Design review of a minibinder against a Comamonas DUF2958 domain-containing protein

The binder covered a mostly helical surface of a DUF2958 domain-containing protein from Comamonas, where methionines, alanines and other nonpolar residues lie among lysines and arginines. All structures and outcomes here came from computational prediction, and none was confirmed by experiment.

Target sequence: MQITNKAAEMAAATTAIKAVRPFMSRQQMAVMAAGLRDSEGSSFMESFVKMAGVIEAMPKTYEQSDKGGQAVAHLHYFLGGSDWFIFEKDAEGGVDQAFGYAILNGDLHNAELGYISIAELVAAGVELDLHFSPTTFEQIQRERGILL

Starting binder, 94 residues: KKKKKKKSYLESLAEFSKVADLLAQYPDANKSDEEIYKELREFFKKYKHDPKIVREFKLLIDMFLPDDDELGKKVRRLLARDDDDDDDDDDRRR

Predicted structure:
């Protein structure tokens, strides 16, 4: 093996951190940084690599437009009783115009699909759910009692 | 010695956490960029001979300071200088 495991881990971690940084608030980053120095630091950096992979692989806006209720949410943001499910990332490669489903303060009546600014969520300190599993739009609606 | 290394490790955890908190509040943390840079530099100088801490510090900088941030450029210049050329300016003069 011509490249050490440590060098490969560092390169992957650096790439992953840069990919995730626009998607995560500074407060959440600080919590993640505290874990970097504990005895499980390498597994913590693996979480960044995993999240970076999700962001890289998720569809861009309009790539699921023909799927209806089978469109898949890949990211979940939350704050208090509010949820933002992100189906598609910004087609232009930024964080200003993702596409998703917002449920504000648990208000299922006014829940809506639309463009979501991840930059605004991040600036407001909304938390990126690190334990979210890919979930279809139909399943989200069913689990929230929107679909009968 | 085992006991000395464990105490030094716990000290490094506390100081790393302080630097992480400083960066989380940047910018406009009631400190000038120059004061923040001095704290980052002092941390790096204290731990620069520990490769594990240096790797973690570099990741910390990447977590909070984008490539186009002026403080980040200054810190990265500091880090790059000590990577390749261990020159003779270990705080003596110059």
């Amino acid at each position: 093996m011509q490249i050490t495991n440590k060098a490969a881990e560092m390169a992957a971690a650096t790439t992953a951190i840069k990919a995730v940084r626009p998607f995560m608030s500074r407060q959440q980053m600080a919590v993640m940084a505290a874990g970097l120095r504990d005895s499980e630091g390498s597994s913590f950096m693996e979480s960044f690599v995993k999240m970076a992979g999700v962001i890289e692989a998720m569809p861009k806006t309009y790539e699921q437009s023909d799927k209806g209720g089978q469109a898949v949410a890949h990211l979940h943001y939350f704050l208090g009783g509010s949820d933002w499910f992100i189906f598609e990332k910004d087609a232009e490669g930024g964080v200003d115009q993702a596409f998703g489903y917002a449920i504000l303060n648990g208000d299922l009546h006014n829940a809506e699909l639309g463009y979501i600014s991840i930059a605004e969520l991040v600036a407001a300190g909304v938390e990126l759910d690190l334990h979210f599993s890919p979930t279809t739009f139909e399943q989200i609606q069913r689990e929230r009692g929107i679909l009968l | 010695k085992k006991k000395k290394k464990k105490k030094s490790y716990l000290e490094s955890l506390a100081e790393f956490s302080k630097v992480a908190d400083l960066l989380a509040q940047y910018p406009d943390a009631n400190k000038s960029d120059e004061e923040i840079y001095k704290e980052l530099r002092e941390f790096f100088k204290k731990y620069k001979h520990d490769p594990k801490i240096v790797r973690e510090f570099k990741l910390l900088i990447d977590m909070f300071l984008p490539d186009d941030d002026e403080l980040g450029k200054k810190v990265r210049r500091l880090l790059a200088r000590d990577d390749d050329d261990d020159d003779d300016d270990d705080d003596r003069r110059r």

At the start, binder helix 1 ran past target L36 and R37, and the backbone at its far end hydrogen-bonded to target R26. Binder helix 3 laid L59, M63 and F64 across a nonpolar stretch that included target M10, I17, M29 and A30. Every mutation below was made in the binder, on the running best.

Round 1 combined R55A, M63V and F64E in helix 3, and the result was expected to be a far weaker binder. No reliable bound arrangement emerged. R55 had rested on target K6 and M10, M63 on I17, M29, A33 and F48, and F64 on R26, M29 and A30. Shortening the methionine and putting a charge in place of the aromatic ring probably undermined the nonpolar core, though the individual effects were not separated.

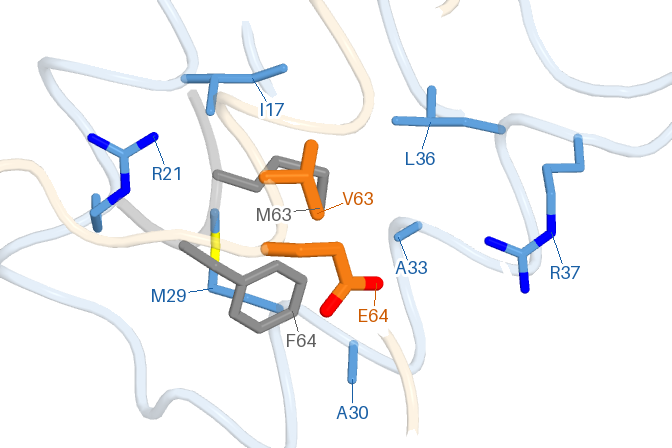
M63V and F64E near target I17, M29, A30 and A33, with old side chains in gray, new ones in orange and target residues in blue. Each close-up shows one of several predicted models, with close polar atoms joined by dashes; only those that persist from model to model count as bonds in the text.

Round 2 introduced D62V and P66E, and predicted affinity increased. Binder D62, in helix 3, had offered only a backbone hydrogen bond to target R21. Valine kept that bond and added packing against target T14, I17 and K18, while loop residue E66 largely gave up the proline's contact with R21. The added nonpolar contact plausibly outweighed this and some lost packing by binder L59 and M63. Both mutations were carried forward.

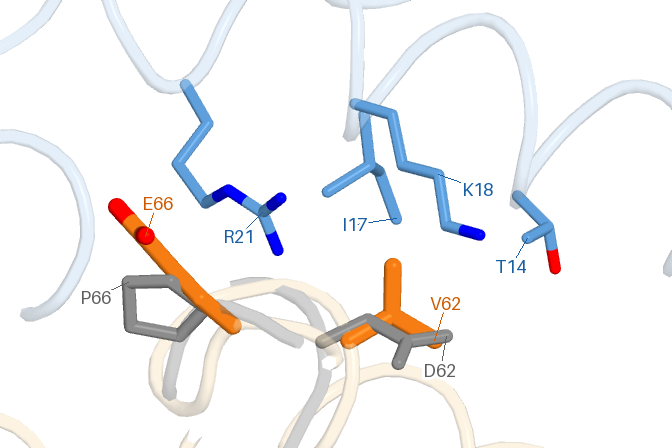
D62V and P66E beside target T14, I17, K18 and R21.

In round 3, A20L, A24S and I53V gave a better predicted binder. In helix 1, A20 had only grazed target A33, whereas leucine reached A30, A33 and A34. Alanines leave room for a larger nonpolar partner, making this the likeliest source of the gain. Binder S24 kept the backbone hydrogen bond to target R26, and V53, in helix 3, drew back from R37. All three joined the running best.

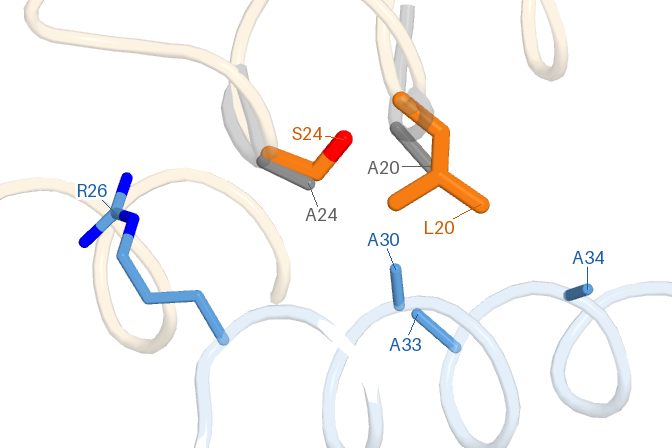
A20L and A24S next to target R26, A30, A33 and A34.

Round 4 paired L23Y with D67Q, which was predicted to destabilize the complex severely. Binder L23, in helix 1, had bonded to target R26 through its backbone, and loop residue D67 had formed a salt bridge with target K18. Glutamine cannot supply that charge, but without a dependable model of the mutant complex, the cause remained uncertain.

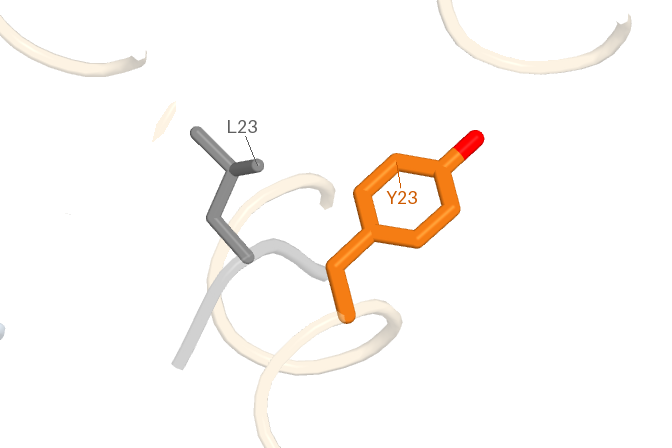
L23Y, with no target residue near enough to be drawn.

E70P and D82A, in round 5, were predicted to be harmless. Both positions lay in helix 4 and had no consistent contact with the target before or after, which fits the unchanged outcome. They were not kept.

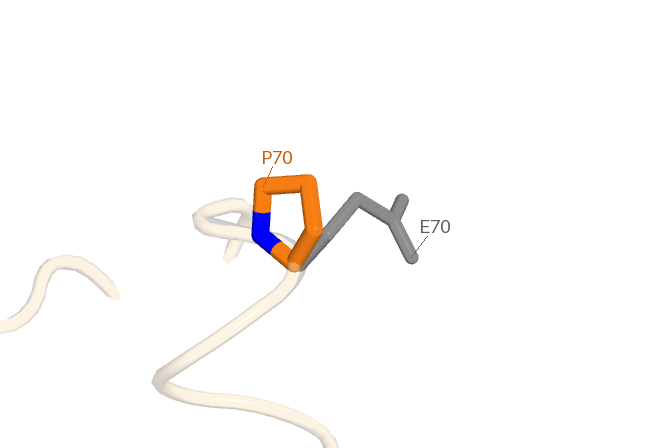
E70P, with no target residue within drawing range.

With L60V and F64H in round 6, predicted affinity decreased sharply. Position 60 stayed at the margin of the interface, near target A33. H64 retained contact with target A30 but lost the phenylalanine's packing on R26 and M29 and its backbone bond to R26. Binder S24 also lost its bond to R26. The smaller, more polar ring probably covered this patch poorly, although L60V may have contributed.

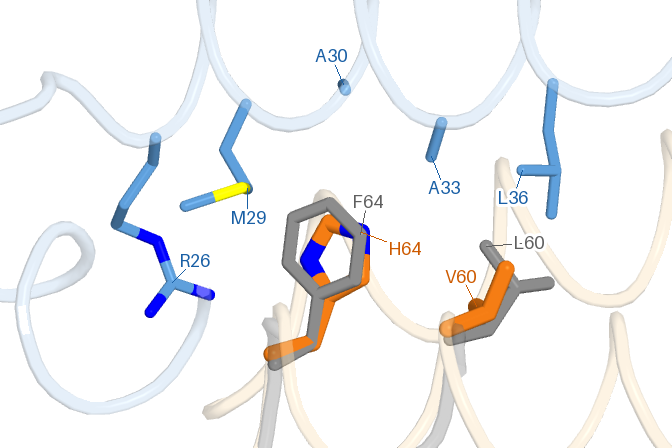
F64H and L60V facing target R26, M29, A30, A33 and L36.

Round 7 brought F16Y, L20M and L59M, yielding a poorer predicted binder. Binder Y16 gained a hydrogen bond to the backbone of target A33 but lost the phenylalanine's packing on L36. M20 touched the same alanines as leucine had. M59 picked up target A13 and M45 while releasing L36, as did binder E56. Reduced coverage of L36 may explain the decline, but no single mutation could be blamed.

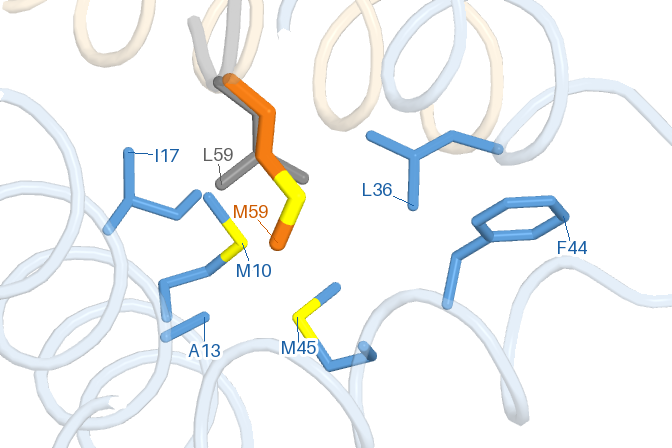
L59M among target M10, A13, I17, L36, F44 and M45.

L23Y returned in round 8 alongside E56P, and the pair was predicted to be harmful. Binder Y23 kept its backbone bond to target R26, though S24 lost its own. P56 still lay against target L36 and R37 but could not form the glutamate's salt bridge with R37, and proline may also have strained helix 3. Since a bound arrangement survived with Y23 here, D67Q became the stronger suspect in round 4, without clearing the tyrosine.

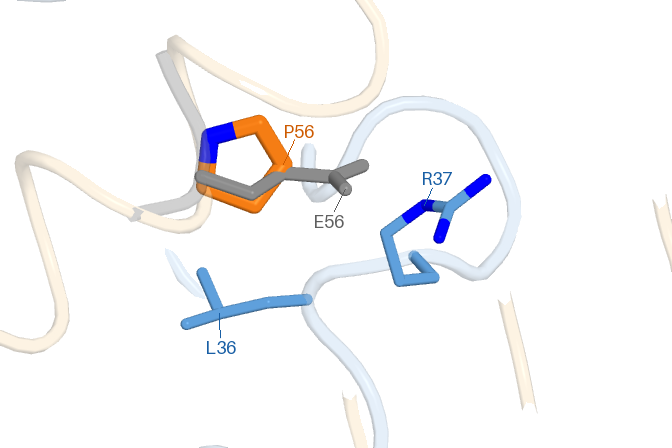
E56P against target L36 and R37.

Round 9 tested V53A and D90N, and predicted affinity held about level. Alanine gave up the faint contact between binder V53 and target R37, and position 90, in the tail, had no steady partner in either form. Neither side chain appeared to matter much, and the running best stayed in place.

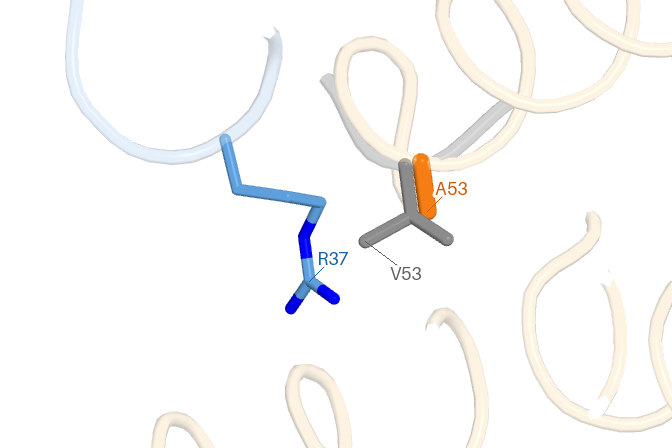
V53A near target R37.

The round 10 design, with Y9W and E56Q, was expected to bind about as well as the running best. Binder W9 lost a light touch on target R37, and S12 lost its hydrogen bond to it. Q56 exchanged the R37 salt bridge for a hydrogen bond to the backbone of target L36, while binder K52 settled against target E40. These gains may have offset the losses, suggesting that the salt bridge was replaceable and that its loss alone did not explain round 8. Neither mutation was retained.

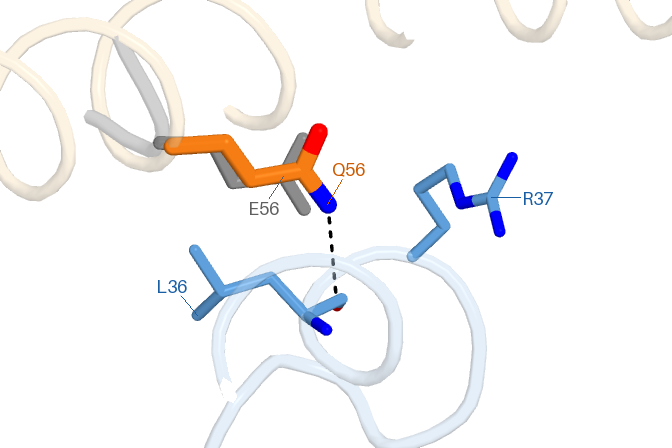
E56Q alongside target L36 and R37.

In round 11, R55E and L59P made a much poorer predicted binder. Binder E55 turned a like-charge encounter with target K6 into a salt bridge, which should be favorable in itself. P59, however, lost the leucine's packing on target I17 and L36, touching M10 and M45 instead. A proline within helix 3 also removes a backbone hydrogen bond, so it probably masked any benefit from the charge reversal.

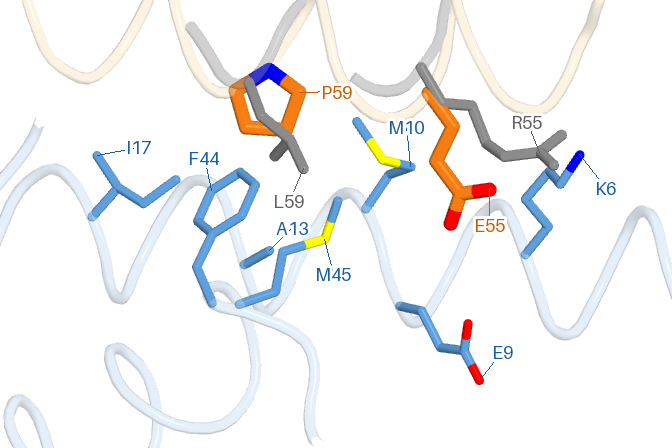
L59P and R55E near target K6, M10, A13, I17 and M45.

Round 12 applied F16M and L20Y, and the design was expected to be a far weaker binder. Binder M16 lost target L36 and scarcely reached R37, Y20 lost A30, and S12 no longer bonded to R37. Helix 1 apparently sat better with phenylalanine over L36 and a compact leucine on the alanines than with a flexible chain and a bulky ring in those places.

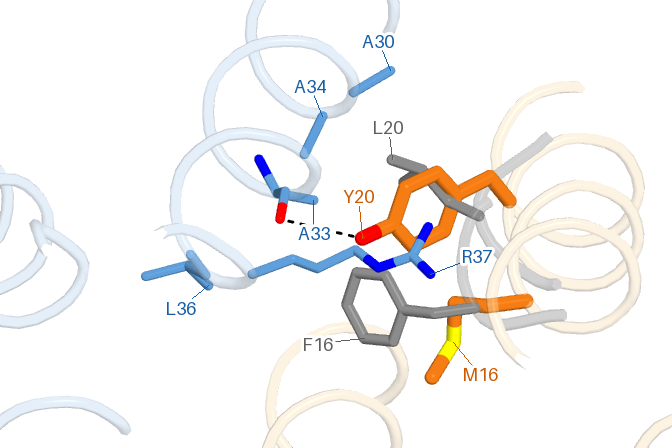
L20Y and F16M opposite target A30, A33, A34, L36 and R37.

L13K and D28L, in round 13, were predicted to stabilize the complex. Binder K13 preserved the leucine's packing on target R37 and added a salt bridge with D38, a dual role suited to lysine's long hydrocarbon stem and charged tip. Binder Y9 also gained packing on R37 and a hydrogen bond to D38. Loop position 28 made no steady target contact, so the lysine was the more likely contributor. Both mutations entered the running best.

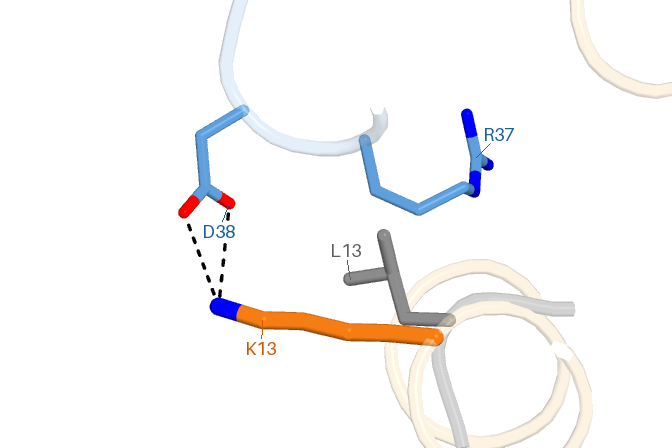
L13K beside target R37 and D38.

Predicted affinity decreased in round 14, with K13N and V62H. The short, neutral N13 lost the salt bridge with target D38 and most contact with R37, and binder Y9 lost its bond to D38. H62 kept target T14 and the backbone bond to R21 but let go of I17 and K18. Either set of losses could account for the result.

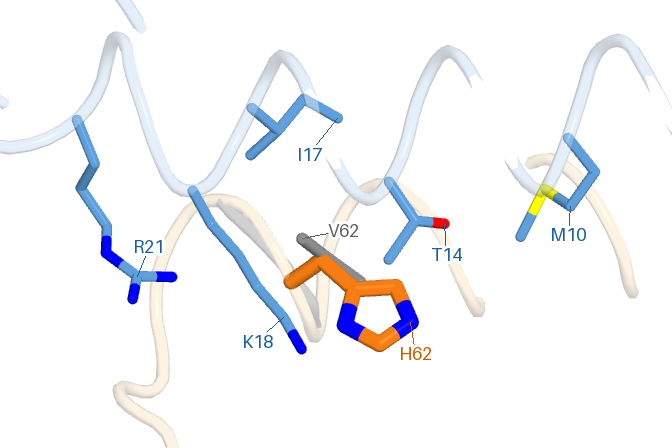
V62H near target M10, T14, I17, K18 and R21.

Round 15 combined Y26W and V62I, producing a poorer predicted binder. Binder loop residue W26 kept the backbone bond to target R26. I62 still packed on target T14 and I17 but no longer on K18. Valine may fit this spot more closely, although so small a contact change did not clearly explain the decline, and the tryptophan could have played a part.

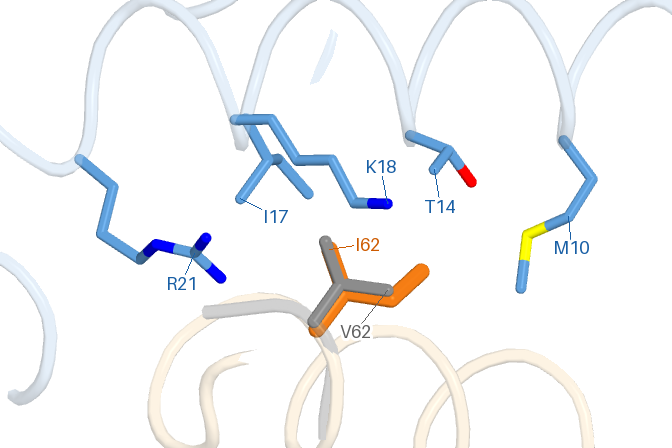
V62I next to target M10, T14, I17, K18 and R21.

The best design overall came from round 13 and carried L13K, A20L, A24S, D28L, I53V, D62V and P66E. It was expected to be a far stronger binder than the start, and its interface was modelled with confidence.

Final sequence: KKKKKKKSYLESKAEFSKVLDLLSQYPLANKSDEEIYKELREFFKKYKHDPKVVREFKLLIVMFLEDDDELGKKVRRLLARDDDDDDDDDDRRR

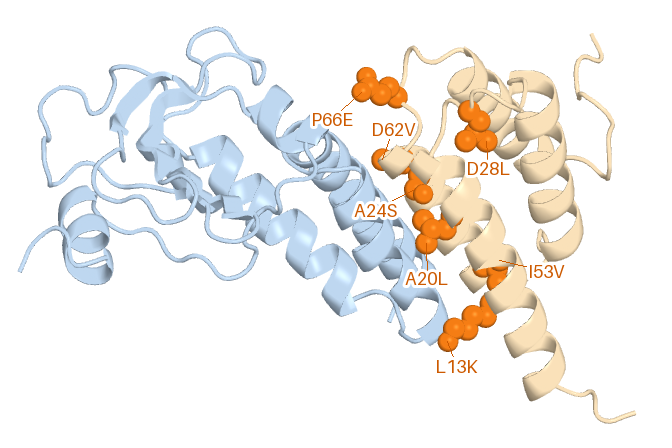
The whole final complex, with the target in pale blue, the binder in pale orange and side chains that differ from the start as orange spheres.

Taken together, the predictions favored a nonpolar core spread over two binder helices. On helix 1, that meant F16 against target L36 and R37, and L20 on the A30, A33 and A34 patch. On helix 3, it meant L59 on target M10, a small branched V62 on T14, I17 and K18, a long M63 reaching I17, M29 and F48, and an aromatic F64 over R26, M29 and A30. Around this core, the favored design paired binder K13 with target D38 and binder D67 with target K18, and offered backbone hydrogen bonds to target R26. Binder position 56 appeared to accept glutamate or glutamine, and positions 53, 70, 82 and 90 tolerated the changes tried. Although mutations were always tested in groups, the predictions argued against prolines at binder positions 56 and 59, polar or charged replacements for F64, a bulky ring at 20 or 62, and anything that reduced coverage of target L36.